User: The target is a bacterial CdiI immunity protein domain-containing protein: MSTQELERLIRKYYGYVGDLEGSGVEALDLLFVRDKIQRILDESTPESAIPHALYDRIFELDRWLWEEQESFLTVVGVEELQYARQQQGSRRSHWWWYLDELAAPPQPFAERQERLAQALAG
The starting minibinder is: SKIDELIDEIEKMIDEAVEKNKDKVDEDEYKKFKKYMKLAKESGMPPLNKAVILLIIQRNHAYKVRSDGVDMKEIMKKLKILDKLIDEAEN

Predicted structure:
Amino acid sequence: MSTQELERLIRKYYGYVGDLEGSGVEALDLLFVRDKIQRILDESTPESAIPHALYDRIFELDRWLWEEQESFLTVVGVEELQYARQQQGSRRSHWWWYLDELAAPPQPFAERQERLAQALAG
Amino acid sequence: SKIDELIDEIEKMIDEAVEKNKDKVDEDEYKKFKKYMKLAKESGMPPLNKAVILLIIQRNHAYKVRSDGVDMKEIMKKLKILDKLIDEAEN
């Protein structure tokens, strides 16, 4: 899997998290995009190592999404999320499918802002 | 619990892997990893939620250590076992 595809998915992820005022269909597509990103991370090898900068971008977007869980749930709806999760059979380690059940992350908001600014500048 | 024991075992394995590979590993990332582990462990979250957060913290750091060129094969295997145990505990 090329880093070009991962970068495309990261841009798509960024676009969705930044526009959680859209339709519930687009918000659900965010979850599928994140699934694809996770598959790439899980399948990477030492020979195809992913740069730290791309991990930083993914993890900062993850924090942004987690902190925006109320916005996400408003757009999608808890019942719709639960139904879609059940259809996918998603594991709990795919936390983005479980936004209705997870507590806010134990991360200060100041670190989120700093890391996101750095990821965008990179 | 078996989940808690495995979380601690994986953290110890990560600590040892970092110590053996200090010339390759990003020290600031390791400090962040230890900070996040402590914050999550000291949180008042329900046990199953805490286990998920600790899994995520460990897995994310392990990806970066592997990207530094460190052999993380056994750690990744244990993380998959932890993932399965957490998933089974829900049921």
Where do they meet?

Advisor: Binder helix 3 lies along the target's Tyr55, Phe59, Trp66 and Trp95. Helix 2 faces target Arg63, while helix 4 meets the target loop carrying Arg91, Arg92 and Ser93. All structures and changes in binding described here are predicted, not measured.

User: Taking the start as the current lead, what does Lys35Arg/Tyr63Val do to the binder?

Advisor: It is predicted to diminish binding sharply. Binder Tyr63 hydrogen-bonds to target Gln38 and Asp42 and rests against Leu41 and Tyr55, whereas binder Lys35 has no stable partner. The variant cannot be placed reliably, but losing tyrosine's reach and hydroxyl seems the likelier cause.

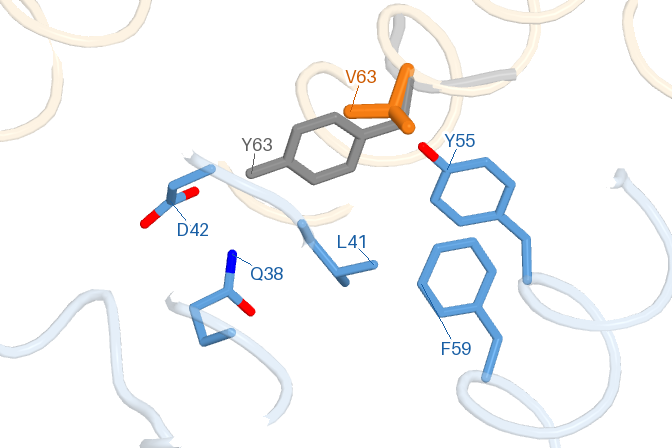
Tyr63Val overlaid on the earlier pose, with the old side chain gray, the new one orange, and target residues including Gln38 and Asp42 blue. Throughout, dashed lines are the polar contacts of just the one model drawn; the text counts only contacts that most of the models share.

User: What about Asn60Gln/Lys64Thr?

Advisor: This step underperforms in silico. Both original helix 3 residues touch target Phe59, and the lysine also lies along target His52 and Tyr55 and forms a salt bridge with Asp56. Short, neutral threonine probably cannot do the same, though the new arrangement is uncertain.

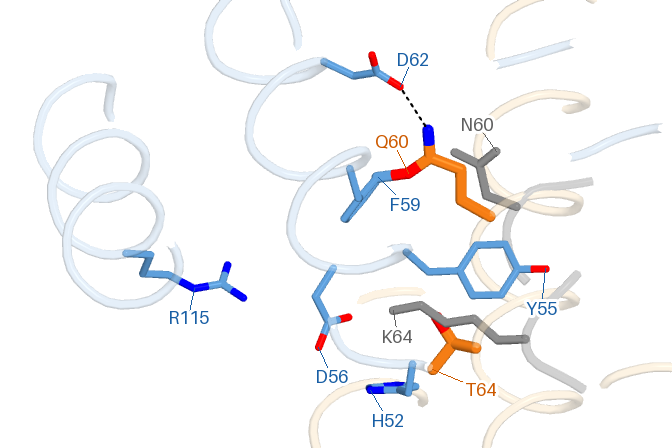
Asn60Gln/Lys64Thr near target His52, Tyr55, Asp56 and Phe59.

User: And Lys35Glu/Tyr63Glu?

Advisor: It is predicted to be severely damaging. No dependable structure emerges, but glutamate at binder position 63 would remove the aromatic ring and bring negative charge toward target Asp42, a plausible double penalty.

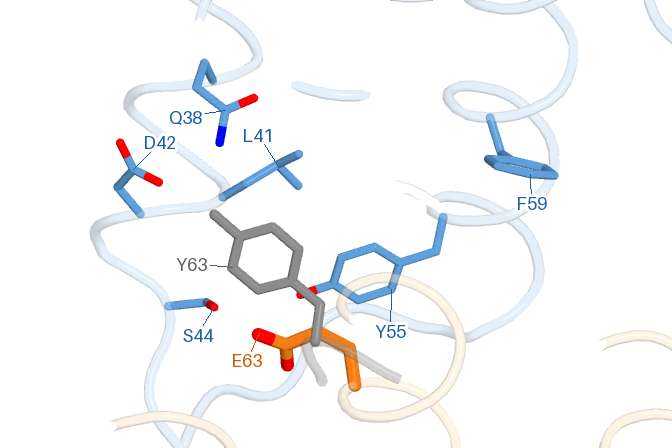
Tyr63Glu near target Gln38, Leu41, Asp42 and Tyr55.

User: How does Tyr36Arg/Asp68Ser fare?

Advisor: It is predicted to boost binding and becomes the current lead. Binder Tyr36 leans on and hydrogen-bonds to target Arg63, while its replacement only grazes target Glu111. Binder Ser68 just brushes target His52, where aspartate makes a hydrogen bond. Elsewhere, binder Asn49 and Asp87 engage target Arg92 and Arg91, respectively, but hydrogen bonds to target Gln38 and the Ile50 backbone disappear. These mixed changes do not clearly explain the gain.

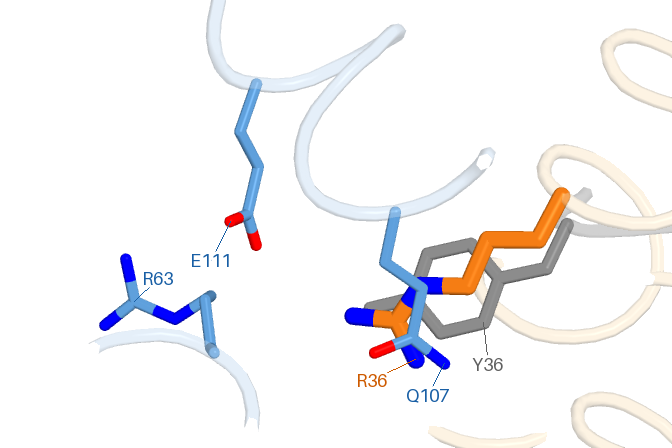
Tyr36Arg with target Arg63, Gln107 and Glu111.

User: What happens with Asn49Pro/Arg66Lys?

Advisor: Affinity is expected to be greatly reduced. In the current lead, binder Asn49 hydrogen-bonds to target Arg92, and binder Arg66 to target Ser44. Proline lacks the amide and may disturb helix 3, while lysine has less reach than arginine. Without a trustworthy pose, either could be responsible.

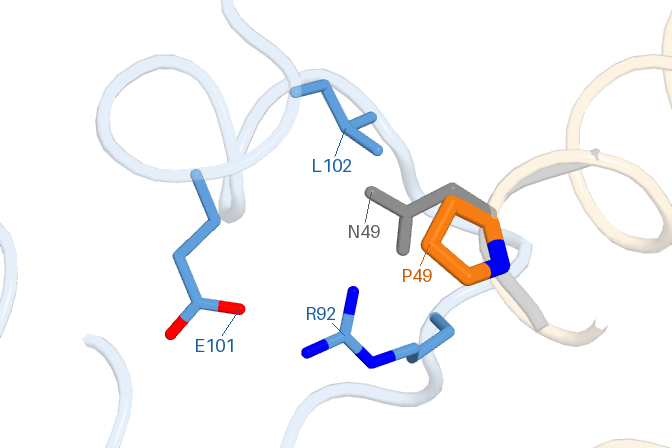
Asn49Pro overlaid on the earlier pose, near target Arg92, Glu101 and Leu102.

User: And Asp87Gln/Glu90Ala, in helix 4?

Advisor: The pair outperforms in silico and is carried forward. Binder Gln87 stays against target Arg91 and adds a hydrogen bond to the Arg92 backbone. Binder Ala90 still touches Arg92 but gives up glutamate's salt bridge. As the binder shifts, its Tyr63 regains target Gln38 and its Asn49 lets go of Arg92. Glutamine's longer, hydrogen-donating side chain may help, but this step does not separate the replacements.

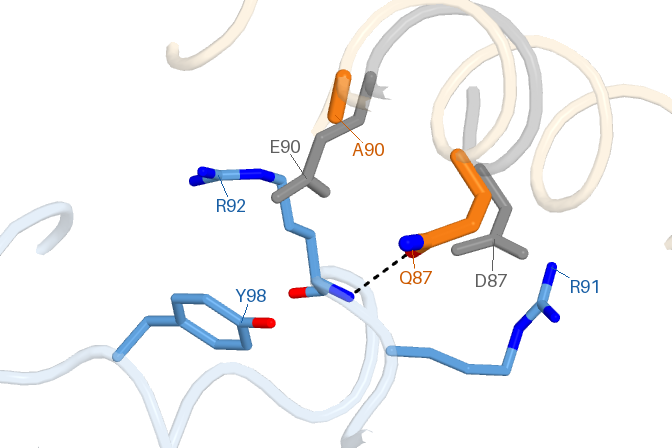
Asp87Gln/Glu90Ala beside target Arg91, Arg92 and Tyr98.

User: What does Tyr63Ile/Asp83His do?

Advisor: It is predicted to diminish binding heavily. Binder Asp83 holds target Arg91 through a salt bridge and a backbone hydrogen bond, and also bonds to target Ser93. Histidine lacks its negative charge, and isoleucine lacks tyrosine's hydroxyl. Both sites probably suffer, although the variant's placement is unresolved.

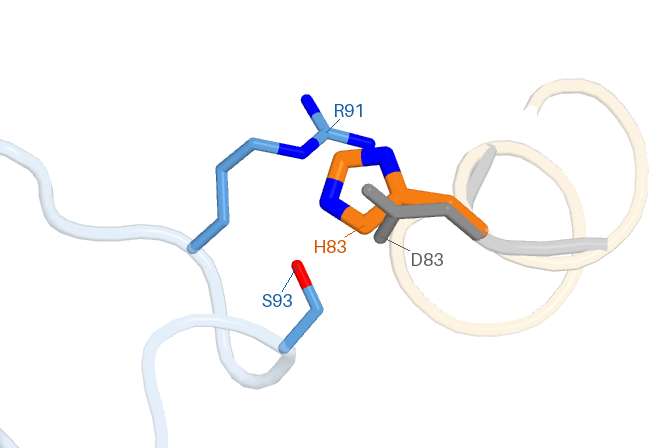
Asp83His overlaid on the earlier pose, beside target Arg91 and Ser93.

User: How about Met45Gly/Gln87Asp?

Advisor: It is predicted to be tolerated, with essentially no change, so the current lead stays. The binder's loop loses methionine's contact with target Pro106. The pose shifts, and binder Asp87 still touches target Arg91, but backbone hydrogen bonds involving target Arg91 and Arg92 go. These contacts appear dispensable here.

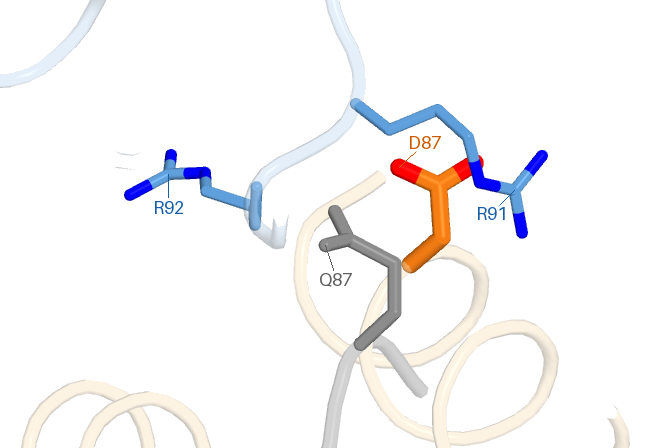
Gln87Asp beside target Arg91 and Arg92.

User: And Arg59Gln/Lys64Leu?

Advisor: This step underperforms in silico by a wide margin. Binder Arg59 reaches the backbone of target Ser93, which shorter glutamine may miss, and leucine cannot reproduce lysine's salt bridge to target Asp56. That is inference, since no convincing complex is modelled.

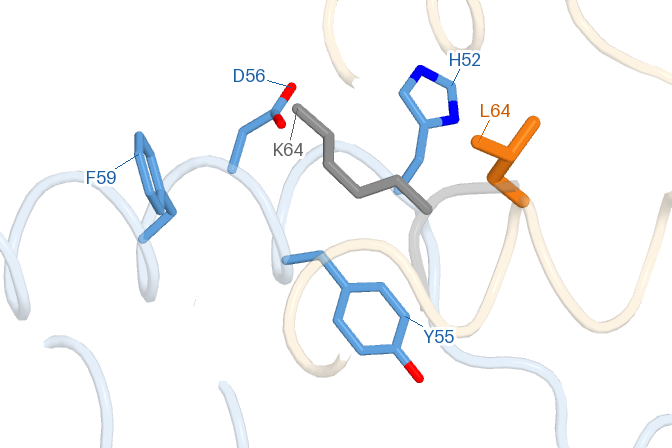
Lys64Leu near target His52, Tyr55, Asp56 and Phe59.

User: What comes of Asn49His/Asp83Leu?

Advisor: It is expected to reduce affinity. The binder adopts a different pose, with its position 49 leaving target Leu102 for target Phe32, Ala84 and Gln87. Binder Leu83 finds no lasting partner, which fits the idea that aspartate helps fasten helix 4 to target Arg91 and Ser93.

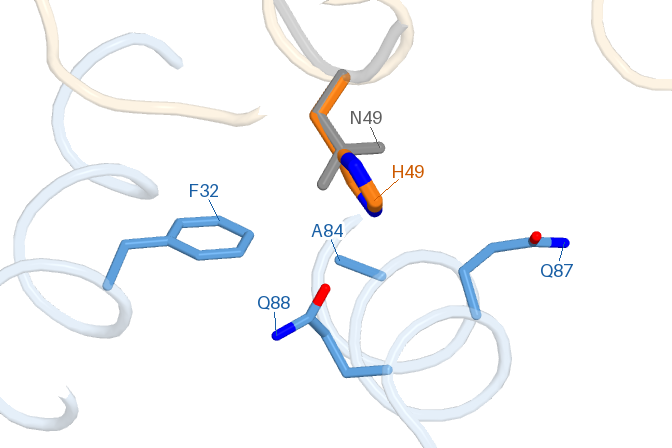
Asn49His, with the old binder overlaid on the new pose, near target Phe32, Ala84 and Gln87.

User: What about Arg66Ile/Ser67Met?

Advisor: The pair is predicted to be damaging. Hydrogen bonds to target Ser44 and His52 give way to packing, with isoleucine against target Thr45 and methionine against His52 and Tyr55. The binder shifts, separating its Ile53 from target Trp66 and its Lys64 from target His52. This end of helix 3 seems better served by polar side chains.

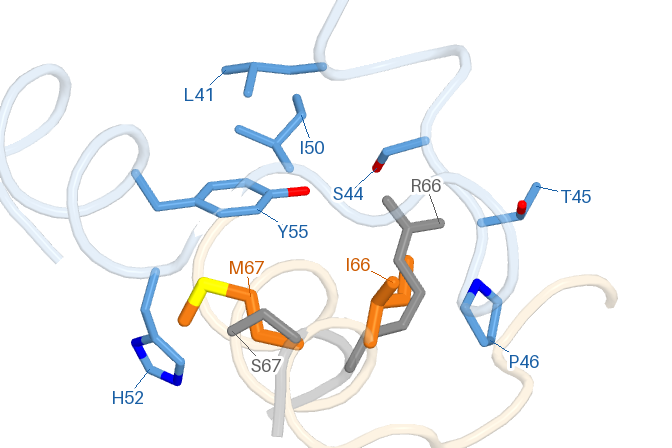
Arg66Ile/Ser67Met near target Ser44, Thr45, His52 and Tyr55.

User: And Arg36Glu/Ile56Val?

Advisor: It is expected to enhance affinity greatly and becomes the current lead. Binder Arg36 has no stable contact, whereas Glu36 forms a salt bridge with target Arg63. Binder Val56 rests on target Trp95, as isoleucine does. A shift lets binder Glu29 hydrogen-bond to target His52 and binder Asn49 to the target's Ala103 backbone, though binder Lys32 approaches the similarly charged target Arg115. The new charge pair is a plausible explanation, but the smaller valine may contribute.

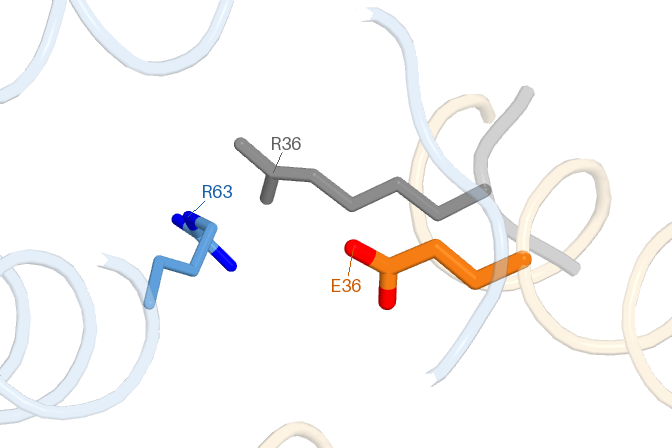
Arg36Glu with target Arg63.

User: How does Tyr63Phe/Asp83Asn fare?

Advisor: It is predicted to diminish binding drastically. Both replacements roughly preserve shape, yet no reliable pose results. Phenylalanine lacks the hydroxyl for target Gln38 and Asp42, and asparagine lacks the charge for target Arg91, suggesting that shape alone is insufficient at one or both sites.

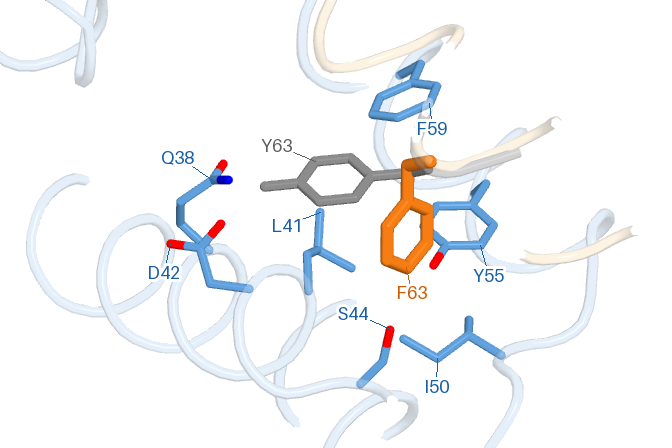
Tyr63Phe overlaid on the earlier pose, near target Gln38, Asp42 and Tyr55.

User: What about Tyr63Val/Lys64Leu?

Advisor: It underperforms the current lead in silico. Binder Val63 touches target Tyr55 and Phe59, and binder Leu64 keeps lysine's packing partners. However, the hydrogen bonds to target Gln38 and Asp42 and the salt bridge to Asp56 vanish, as does binder Asn49's bond to target Ala103. Nonpolar contact apparently does not compensate.

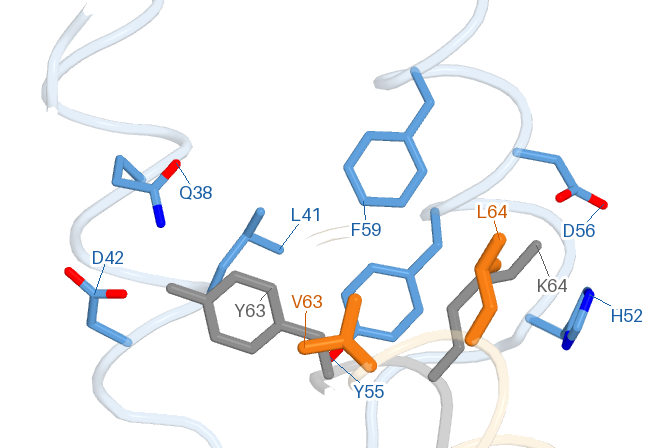
Tyr63Val/Lys64Leu near target Gln38, Asp42, Tyr55, Asp56 and Phe59.

User: And Met45Val/Tyr63Arg?

Advisor: This step is predicted to be highly damaging. Binder Met45 touches target Ala103, but its earlier tolerated replacement points suspicion at position 63. Arginine could in principle pair with target Asp42, yet may fit poorly where the ring meets target Leu41 and Tyr55. Its placement remains uncertain.

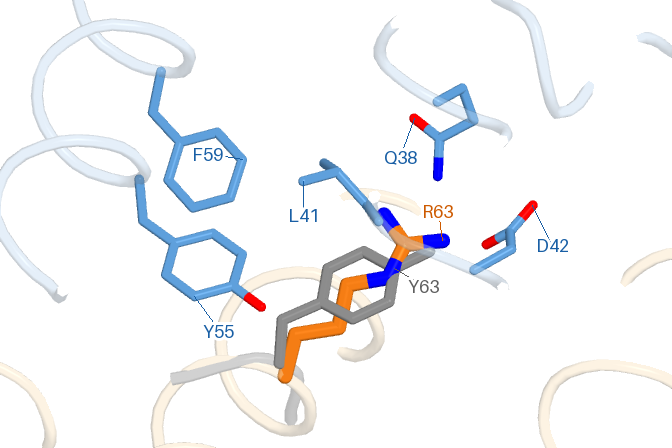
Tyr63Arg overlaid on the earlier pose, near target Leu41, Asp42 and Tyr55.

User: What does Ser67Tyr/Gln87Asp do?

Advisor: It is expected to reduce affinity steeply. Binder position 67 trades a hydrogen bond to target His52 for packing along target Ala49 through His52, and position 87 loses its bond to the target's Arg92 backbone. Binder Arg66 gains a bond to the target's Ser44 backbone, but binder Glu29, Tyr63 and Asp83 all lose hydrogen bonding. Since Gln87Asp is tolerated in another pairing, the bulky tyrosine is the likelier cause.

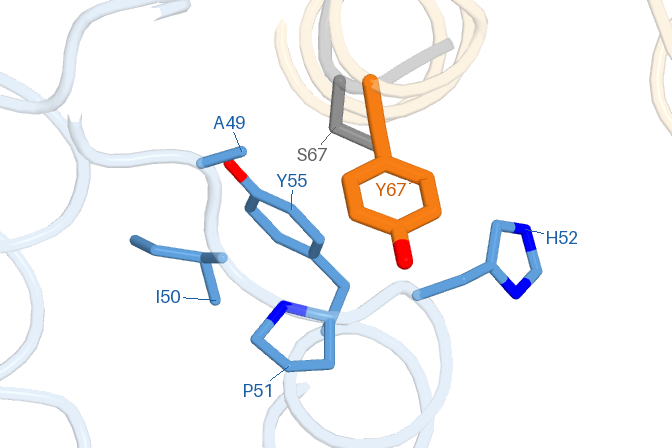
Ser67Tyr beside target Ala49, Ile50, Pro51 and His52.

User: Which design comes out best overall?

Advisor: The one carrying Tyr36Glu/Ile56Val/Asp68Ser/Asp87Gln/Glu90Ala, which far outperforms the start in silico and has a confidently predicted interface. Its sequence is: SKIDELIDEIEKMIDEAVEKNKDKVDEDEYKKFKKEMKLAKESGMPPLNKAVILLVIQRNHAYKVRSSGVDMKEIMKKLKILDKLIQEAAN

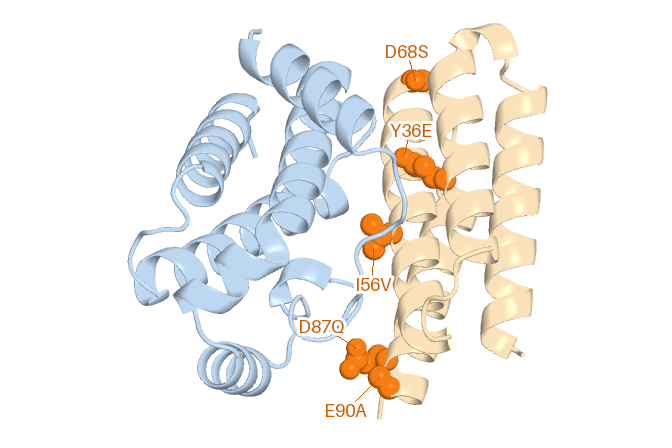
The whole final complex, with the target pale blue, the binder pale orange and side chains that differ from the start as orange spheres.

User: So what does this target want from a binder?

Advisor: The predictions favor a helix 3 that combines packing with specific polar contacts. Binder Tyr63 supplies a ring for target Leu41 and Tyr55 and a hydroxyl for Gln38 and Asp42, while binder Lys64 crosses an aromatic patch to reach target Asp56. Nonpolar Ile53 and Val56 on the binder meet target Trp66 and Trp95, and binder Arg59, Arg66 and Ser67 hydrogen-bond to target Ser93, Ser44 and His52, respectively.

On the flanking helices, they favor acids facing two target arginines: binder Glu36 opposite Arg63 and binder Asp83 opposite Arg91. Neutral side chains serve well at binder positions 87 and 90.

Because the replacements come in pairs, each position's role is inferred. With that caution, the predictions argue against replacing the binder's Tyr63, removing the charge at 64 or 83, or putting bulky side chains at 67.